The target is the pentacotripeptide-repeat region of a PRORP domain-containing protein from Amygdaloideae.

Target sequence: MKLLRSSSNPWRGYAISRVFGALFYSTEVLPSSSSPPFELLHSRIWQIRNPRDSILPVLRQWRVEGGDVKQPELQGFIKRLRGYRRYCHALQISEWMSDEMKHVLRPGDIAVRLDLTSKVHGLEEAERYFDSIPESLKVVPVYGALLYCYAKHNCLEKAESVFEKMKELGFLKVPLCYNTMLNLYSQMGKHGKPLRM

Starting nanobody, numbered sequentially rather than by an antibody scheme: QVQLVESGGGLVQAGGSLRLSCAASGSISGINAMGWYRQAPGKERELVAAITSDGTTNYADSVKGRFTISRDNAKNTVYLQMNSLKPEDTAVYYCNFVTSGDRGRRTVLVEYWGKGTPVTVSS

A model of the two together, with the target as the first chain:
Amino acid sequence: MKLLRSSSNPWRGYAISRVFGALFYSTEVLPSSSSPPFELLHSRIWQIRNPRDSILPVLRQWRVEGGDVKQPELQGFIKRLRGYRRYCHALQISEWMSDEMKHVLRPGDIAVRLDLTSKVHGLEEAERYFDSIPESLKVVPVYGALLYCYAKHNCLEKAESVFEKMKELGFLKVPLCYNTMLNLYSQMGKHGKPLRM
Amino acid sequence: QVQLVESGGGLVQAGGSLRLSCAASGSISGINAMGWYRQAPGKERELVAAITSDGTTNYADSVKGRFTISRDNAKNTVYLQMNSLKPEDTAVYYCNFVTSGDRGRRTVLVEYWGKGTPVTVSS
């Protein structure tokens, strides 16, 4: 359980108080401004009850109302939606950020989209997305996301192939990828192939 | 129409240095990555170096420590400083920019390619 130490966590009110219940008793109402407050957009996104309902009309209407949405805010919504397992909505924002807003993508954004694509549309679509990414953008976070996708789907041979490719590219400087492979071998049971680290 | 213009190639002795540059002519926005590829005679084109929008760099093993990629975002220009050149570095060098695709079409990253600049390293 991780109640704190994330970059943006509603459980972290310690800037004023360490009391967890401060979120329940916040009564500060800001004066009206020329643009709608960020909390209203957040509220509208979380009011969508049906996972099959698109989040995009909410974002588009927000822009019509003069609301601003910057890339770090979209990344924050994606992160929170992923934490609540609302993967379809998180993917819609990820695609909207690149396809409609034309924001400059970072490797982390591409890695997140790859992961969400695998969760929402399956491994084959995630593979197609990965193949569409130019080589100049296939850096550590992107390969790491692909490795994780294969590991989560118990695709041992493909996971091993990606791991070897990452070794050739010098991408195995941190233990995360080794831990991913160890977990895969453990899930395949005691009869899995020996590690070749 | 966007065109990528490379410069700085040529003939150099082994151990020497060259600096390649590549600038976009025309209007280009949303650059996700810039990079340099090379193609030696009889070989497939390979990525040499890339720099992503967040400044992360990536190099082929064969050039690590000798080549340095950098960029000037204001001029939409990417550079490749090539030091300690070897005959094995002989190739046509191509610059590449990656941008976001068309509105309403998801997943399309668009690549622009330069025409290439030859580099010959003699021993």

All structures and binding effects here are computed predictions, not experimental measurements.

Round 1 makes the substitution G30->N in the binder's CDR1, and the result scores above the starting design. Glycine only grazes target V104, whereas asparagine rests against it, so the gain plausibly comes from covering more of that nonpolar side chain. This variant becomes the running best.

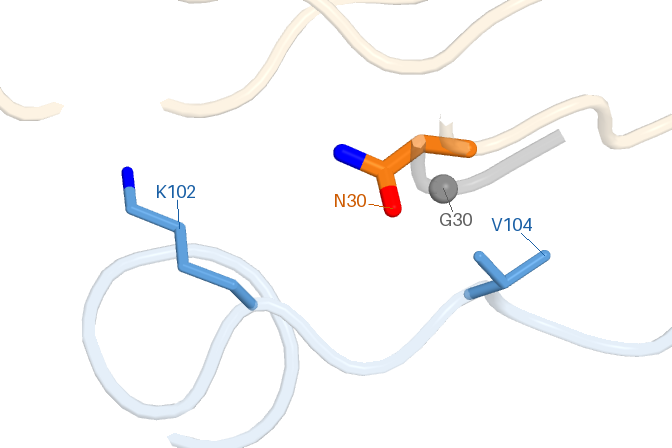
G30->N beside target K102 and V104, with the old side chain gray, the new one orange and target residues blue. Dashes in these pictures mark polar contacts in a single prediction; the text counts only contacts that most of the models share.

In round 2, R106->N in CDR3 scores level with the running best and is not kept. Binder R106 forms a salt bridge with target D99, which the shorter, neutral asparagine hardly reaches. Binder T107 also loses target S98, but new hydrogen bonds from binder N30 and S53 to the target backbone may compensate.

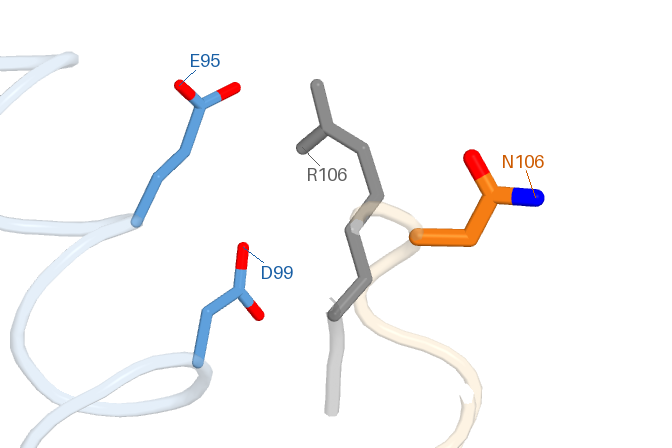
Binder R106->N with target E95 and D99.

Round 3 combines V98->Y and T107->R in CDR3, and the predicted effect is strongly negative. Beforehand, binder V98 lies against target P134 and L137, while T107 hydrogen-bonds to target S98 and D99. The variant cannot be placed reliably and is dropped. Either bulkier side chain might crowd the interface, but there are no new contacts to check.

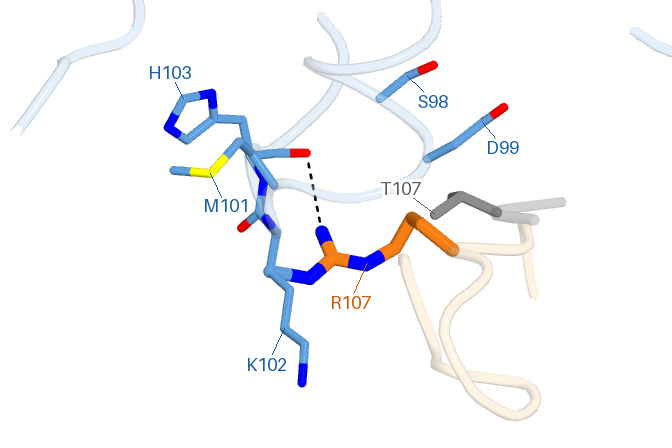
T107->R near target S98, D99 and K102.

Round 4 pairs I31->L in CDR1 with D54->N in CDR2 and scores far below the running best. Binder I31 originally brushes target V104, and D54 lies against target R106. Removing a negative charge beside that arginine could be costly, but the variant's binding position is uncertain and neither substitution is isolated. Both are discarded.

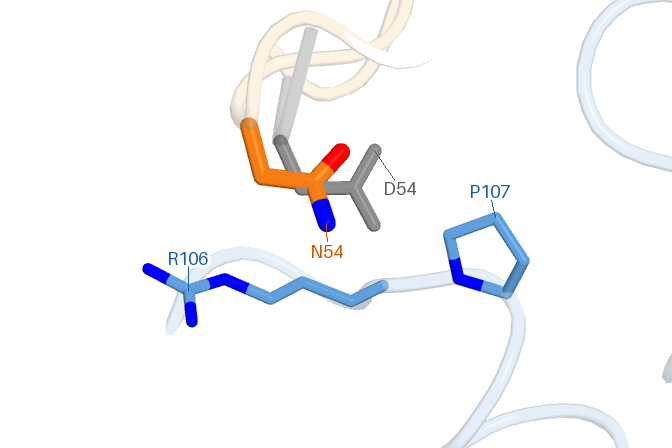
D54->N beside target R106 and P107.

The CDR3 substitutions of round 5, L109->F and E111->Q, are predicted to strengthen binding. Binder L109 touches target P134 and L137, and phenylalanine extends that reach to target I110 and I133. Binder residue 111 stays against P134 while losing its charge. Fuller coverage of a hydrophobic patch by the aromatic ring is the likelier explanation, though the charge change may contribute. Both enter the running best.

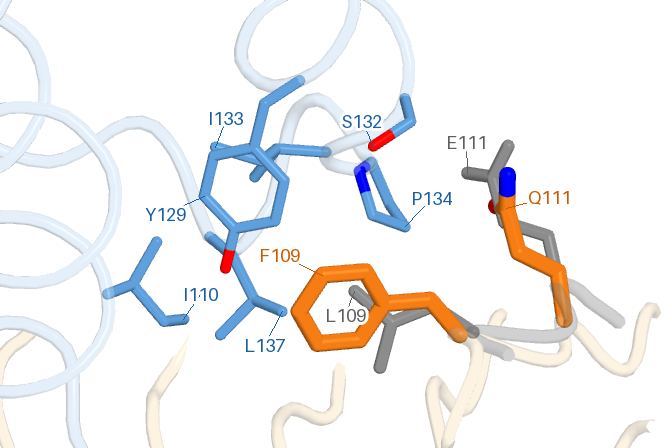
L109->F and E111->Q with target I110, I133, P134 and L137.

Round 6 tries D54->L in CDR2 with F109->S in CDR3, and the pair is predicted to weaken binding greatly. Before the change, binder D54 rests against target R106 and P107, and F109 against the hydrophobic patch. No dependable complex emerges for the variant. A small, polar serine seems a poor replacement for the ring, although losing the aspartate may also matter. Neither is kept.

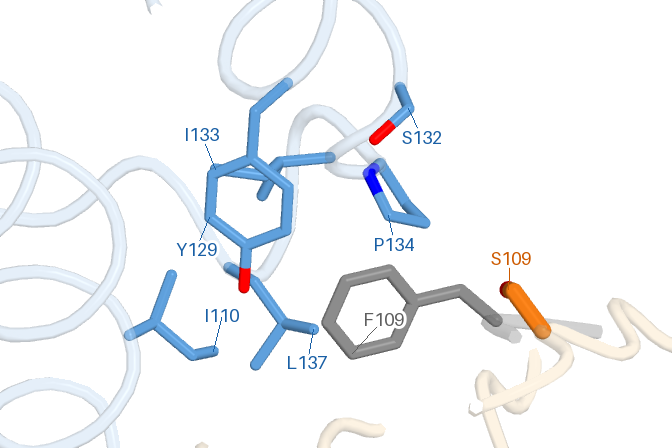
F109->S laid onto the earlier design's pose, with target I110, I133, P134 and L137.

With R106->Y in round 7, the predicted effect is neutral. In the running best's model, this CDR3 arginine only skims target D99, so there is probably little to lose. Tyrosine finds no lasting contact, while binder F109 picks up target Y129. The arginine stays.

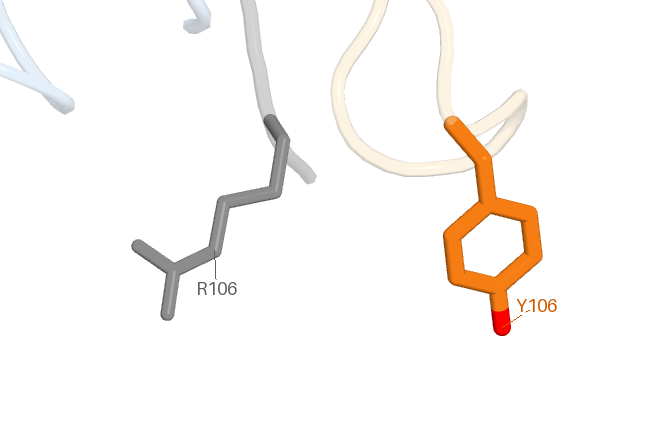
Binder R106->Y, with the old binder laid onto the new pose and no target residue close enough to draw.

Round 8 introduces V98->A and T107->A in CDR3 and scores about even with the running best, which stands. Binder A98 still reaches target P134. A107 gives up threonine's hydrogen bonds to target S98 and D99, suggesting that they are dispensable, although shifts elsewhere, such as binder A33 meeting target S136, could mask a cost.

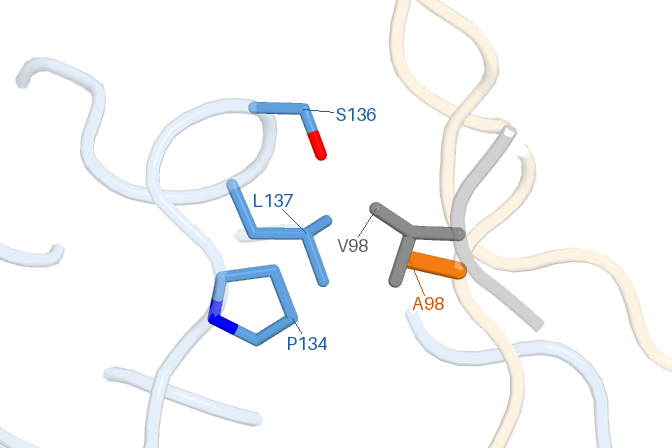
V98->A with target P134, S136 and L137.

Round 9 brings S100->Q and T107->S to CDR3, and the predicted effect is positive. Binder S100 has no stable partner, but the longer glutamine hydrogen-bonds to the backbone of target H103 and L105 and leans on V104. An amide suits a loop with exposed backbone groups. Binder S107 remains against target S98 and D99, though of threonine's hydrogen bonds only the one from its backbone to D99 survives. The contacts point toward Q100 without isolating it, and both substitutions carry forward.

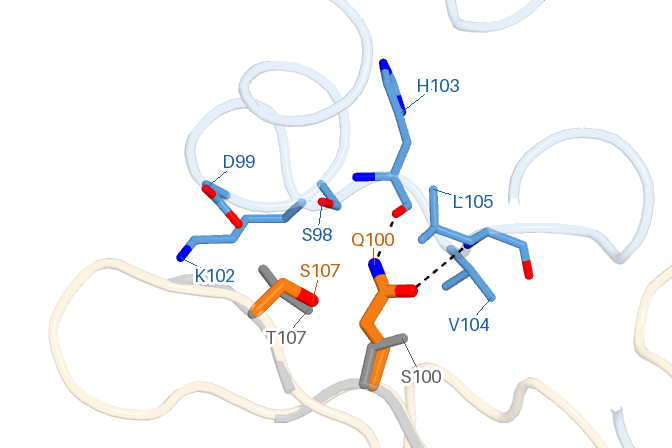
S100->Q and T107->S with target S98, D99, H103, V104 and L105.

In round 10, a CDR3 variant carrying S107->G and Q111->L scores below the running best and is set aside. Leucine keeps glutamine's contact with target P134, but glycine lets go of target S98 and D99. Binder Q100 also loses target V104 and L105, hinting that the disturbance spreads along the loop.

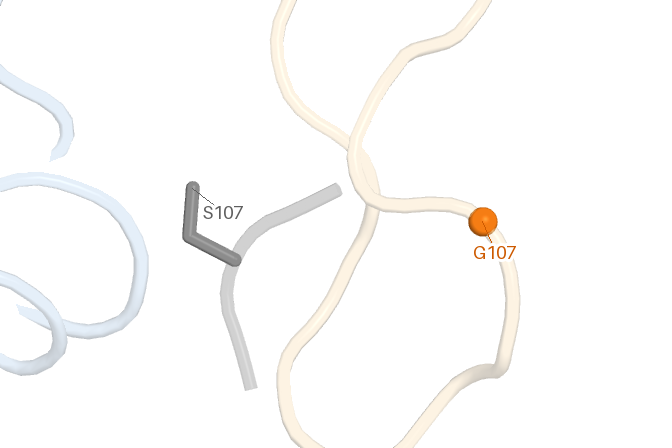
S107->G, with the old binder laid onto the new pose and no target residue near enough to show.

Round 11 tests Q100->W and R105->K in CDR3, which leave predicted binding essentially unchanged. Tryptophan preserves the hydrogen bond to the backbone of target H103 and trades glutamine's other interactions for contact with target S98, K102 and L105, apparently an even exchange. Binder residue 105 only grazes target D99 in either form. Neither substitution is adopted.

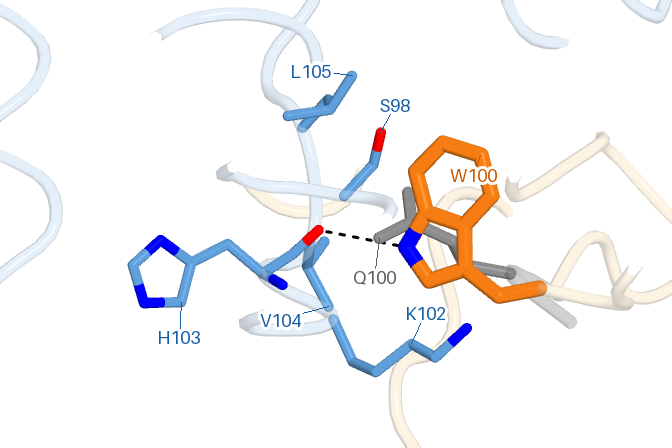
Q100->W among target S98, K102, H103, V104 and L105.

Round 12 makes S107->G alone, and it is predicted to weaken binding. Serine's hold on target S98 and D99 gives way to glancing contacts, and binder Q100 again loses target V104 and L105. Lost contacts at 107 seem an incomplete explanation, since alanine sheds them in round 8 without a net penalty. Glycine's flexibility may instead unsettle CDR3 and displace Q100, which that earlier design lacks. Serine stays.

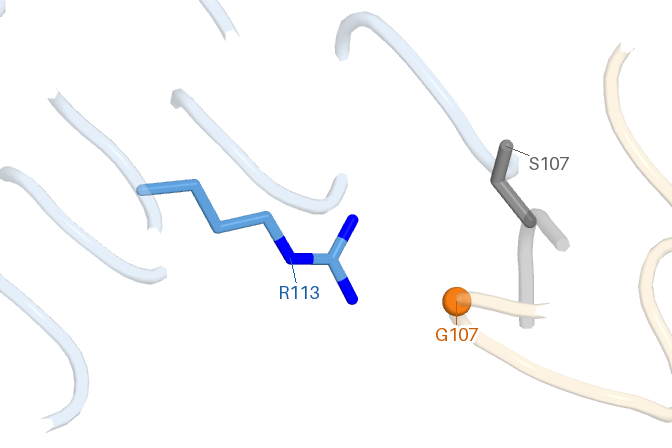
S107->G near target R113, with the old binder laid onto the new pose.

For round 13, S53->G in CDR2 and R106->K in CDR3 together score on a par with the running best and are not retained. Glycine removes only faint contacts with target V104, L105 and R106. Binder R106 here forms salt bridges with target E95 and D99 but sits near the positive target R113. Lysine keeps just the D99 bridge, so lost attraction and relieved repulsion may cancel.

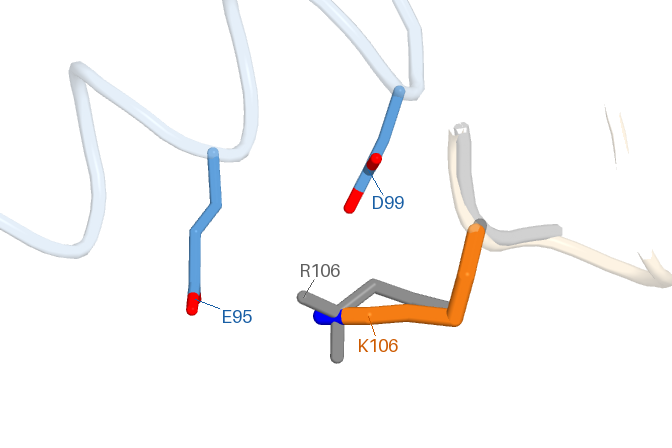
Binder R106->K with target E95 and D99.

Round 14 combines S107->R and F109->I in CDR3, and the variant scores far below the running best. Arginine still contacts target D99 and adds K102, but isoleucine retains only P134 from the target's hydrophobic patch. Binder Q100 also loses target H103, V104 and L105. Loosening both regions at once could explain the size of the drop, and the pair is rejected.

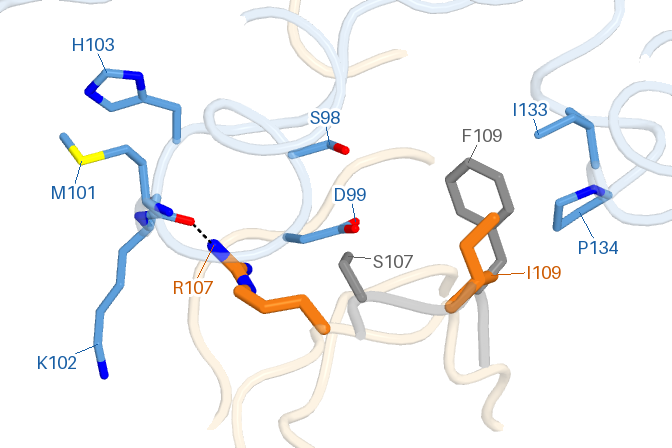
F109->I and S107->R with target D99, K102, I133 and P134.

In round 15, T52->F in CDR2 accompanies F109->I, and the predicted effect is negative. Binder F52 keeps threonine's contacts with target P107 and L137 and adds V139, while nearby binder residues gain some contacts and lose others. Binder I109 again reaches only target P134, suggesting that a shorter, branched side chain cannot span the patch, however hydrophobic it is. The running best is unchanged.

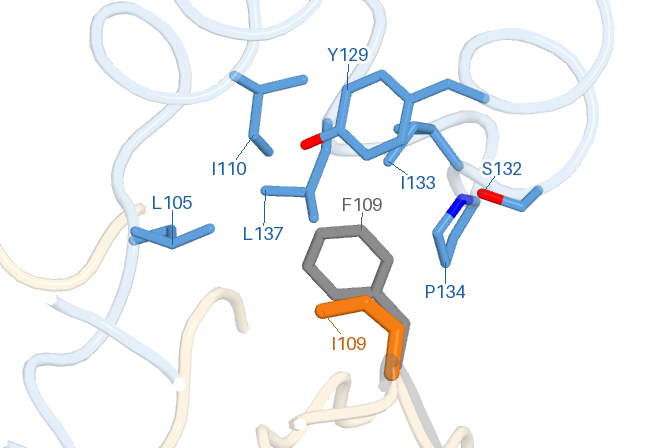
F109->I with target I110, I133, P134 and L137.

The overall best is the round 9 design, which carries G30->N, S100->Q, T107->S, L109->F and E111->Q and scores far above the start, with a confidently predicted interface.

Its sequence: QVQLVESGGGLVQAGGSLRLSCAASGSISNINAMGWYRQAPGKERELVAAITSDGTTNYADSVKGRFTISRDNAKNTVYLQMNSLKPEDTAVYYCNFVTQGDRGRRSVFVQYWGKGTPVTVSS

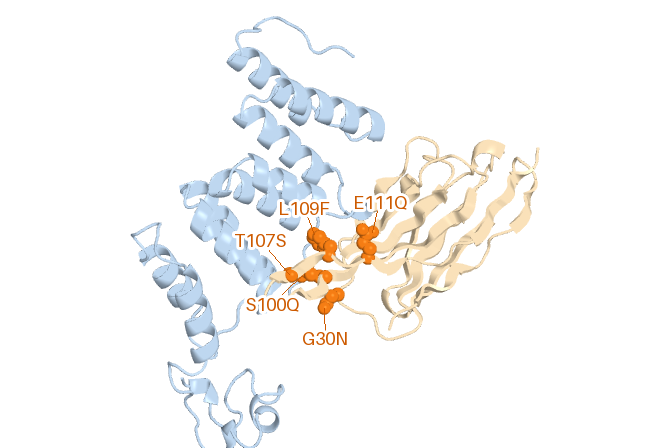
The whole final complex, with the target pale blue, the binder pale orange and side chains that differ from the start as orange spheres.

Against this target, the predictions favor an aromatic ring at binder 109 to span target I110, I133, P134 and L137. They also favor a long hydrogen-bonding side chain, glutamine or tryptophan, at binder 100 to reach the backbone of target H103, and asparagine over glycine at binder 30, beside target V104. Small side chains suit binder 98 and 107, while binder 106 tolerates varied chemistry despite its salt bridges. The models argue against glycine at binder 107 and, on evidence from paired substitutions only, against shrinking F109, replacing D54 or adding bulk at binder 98 and 107.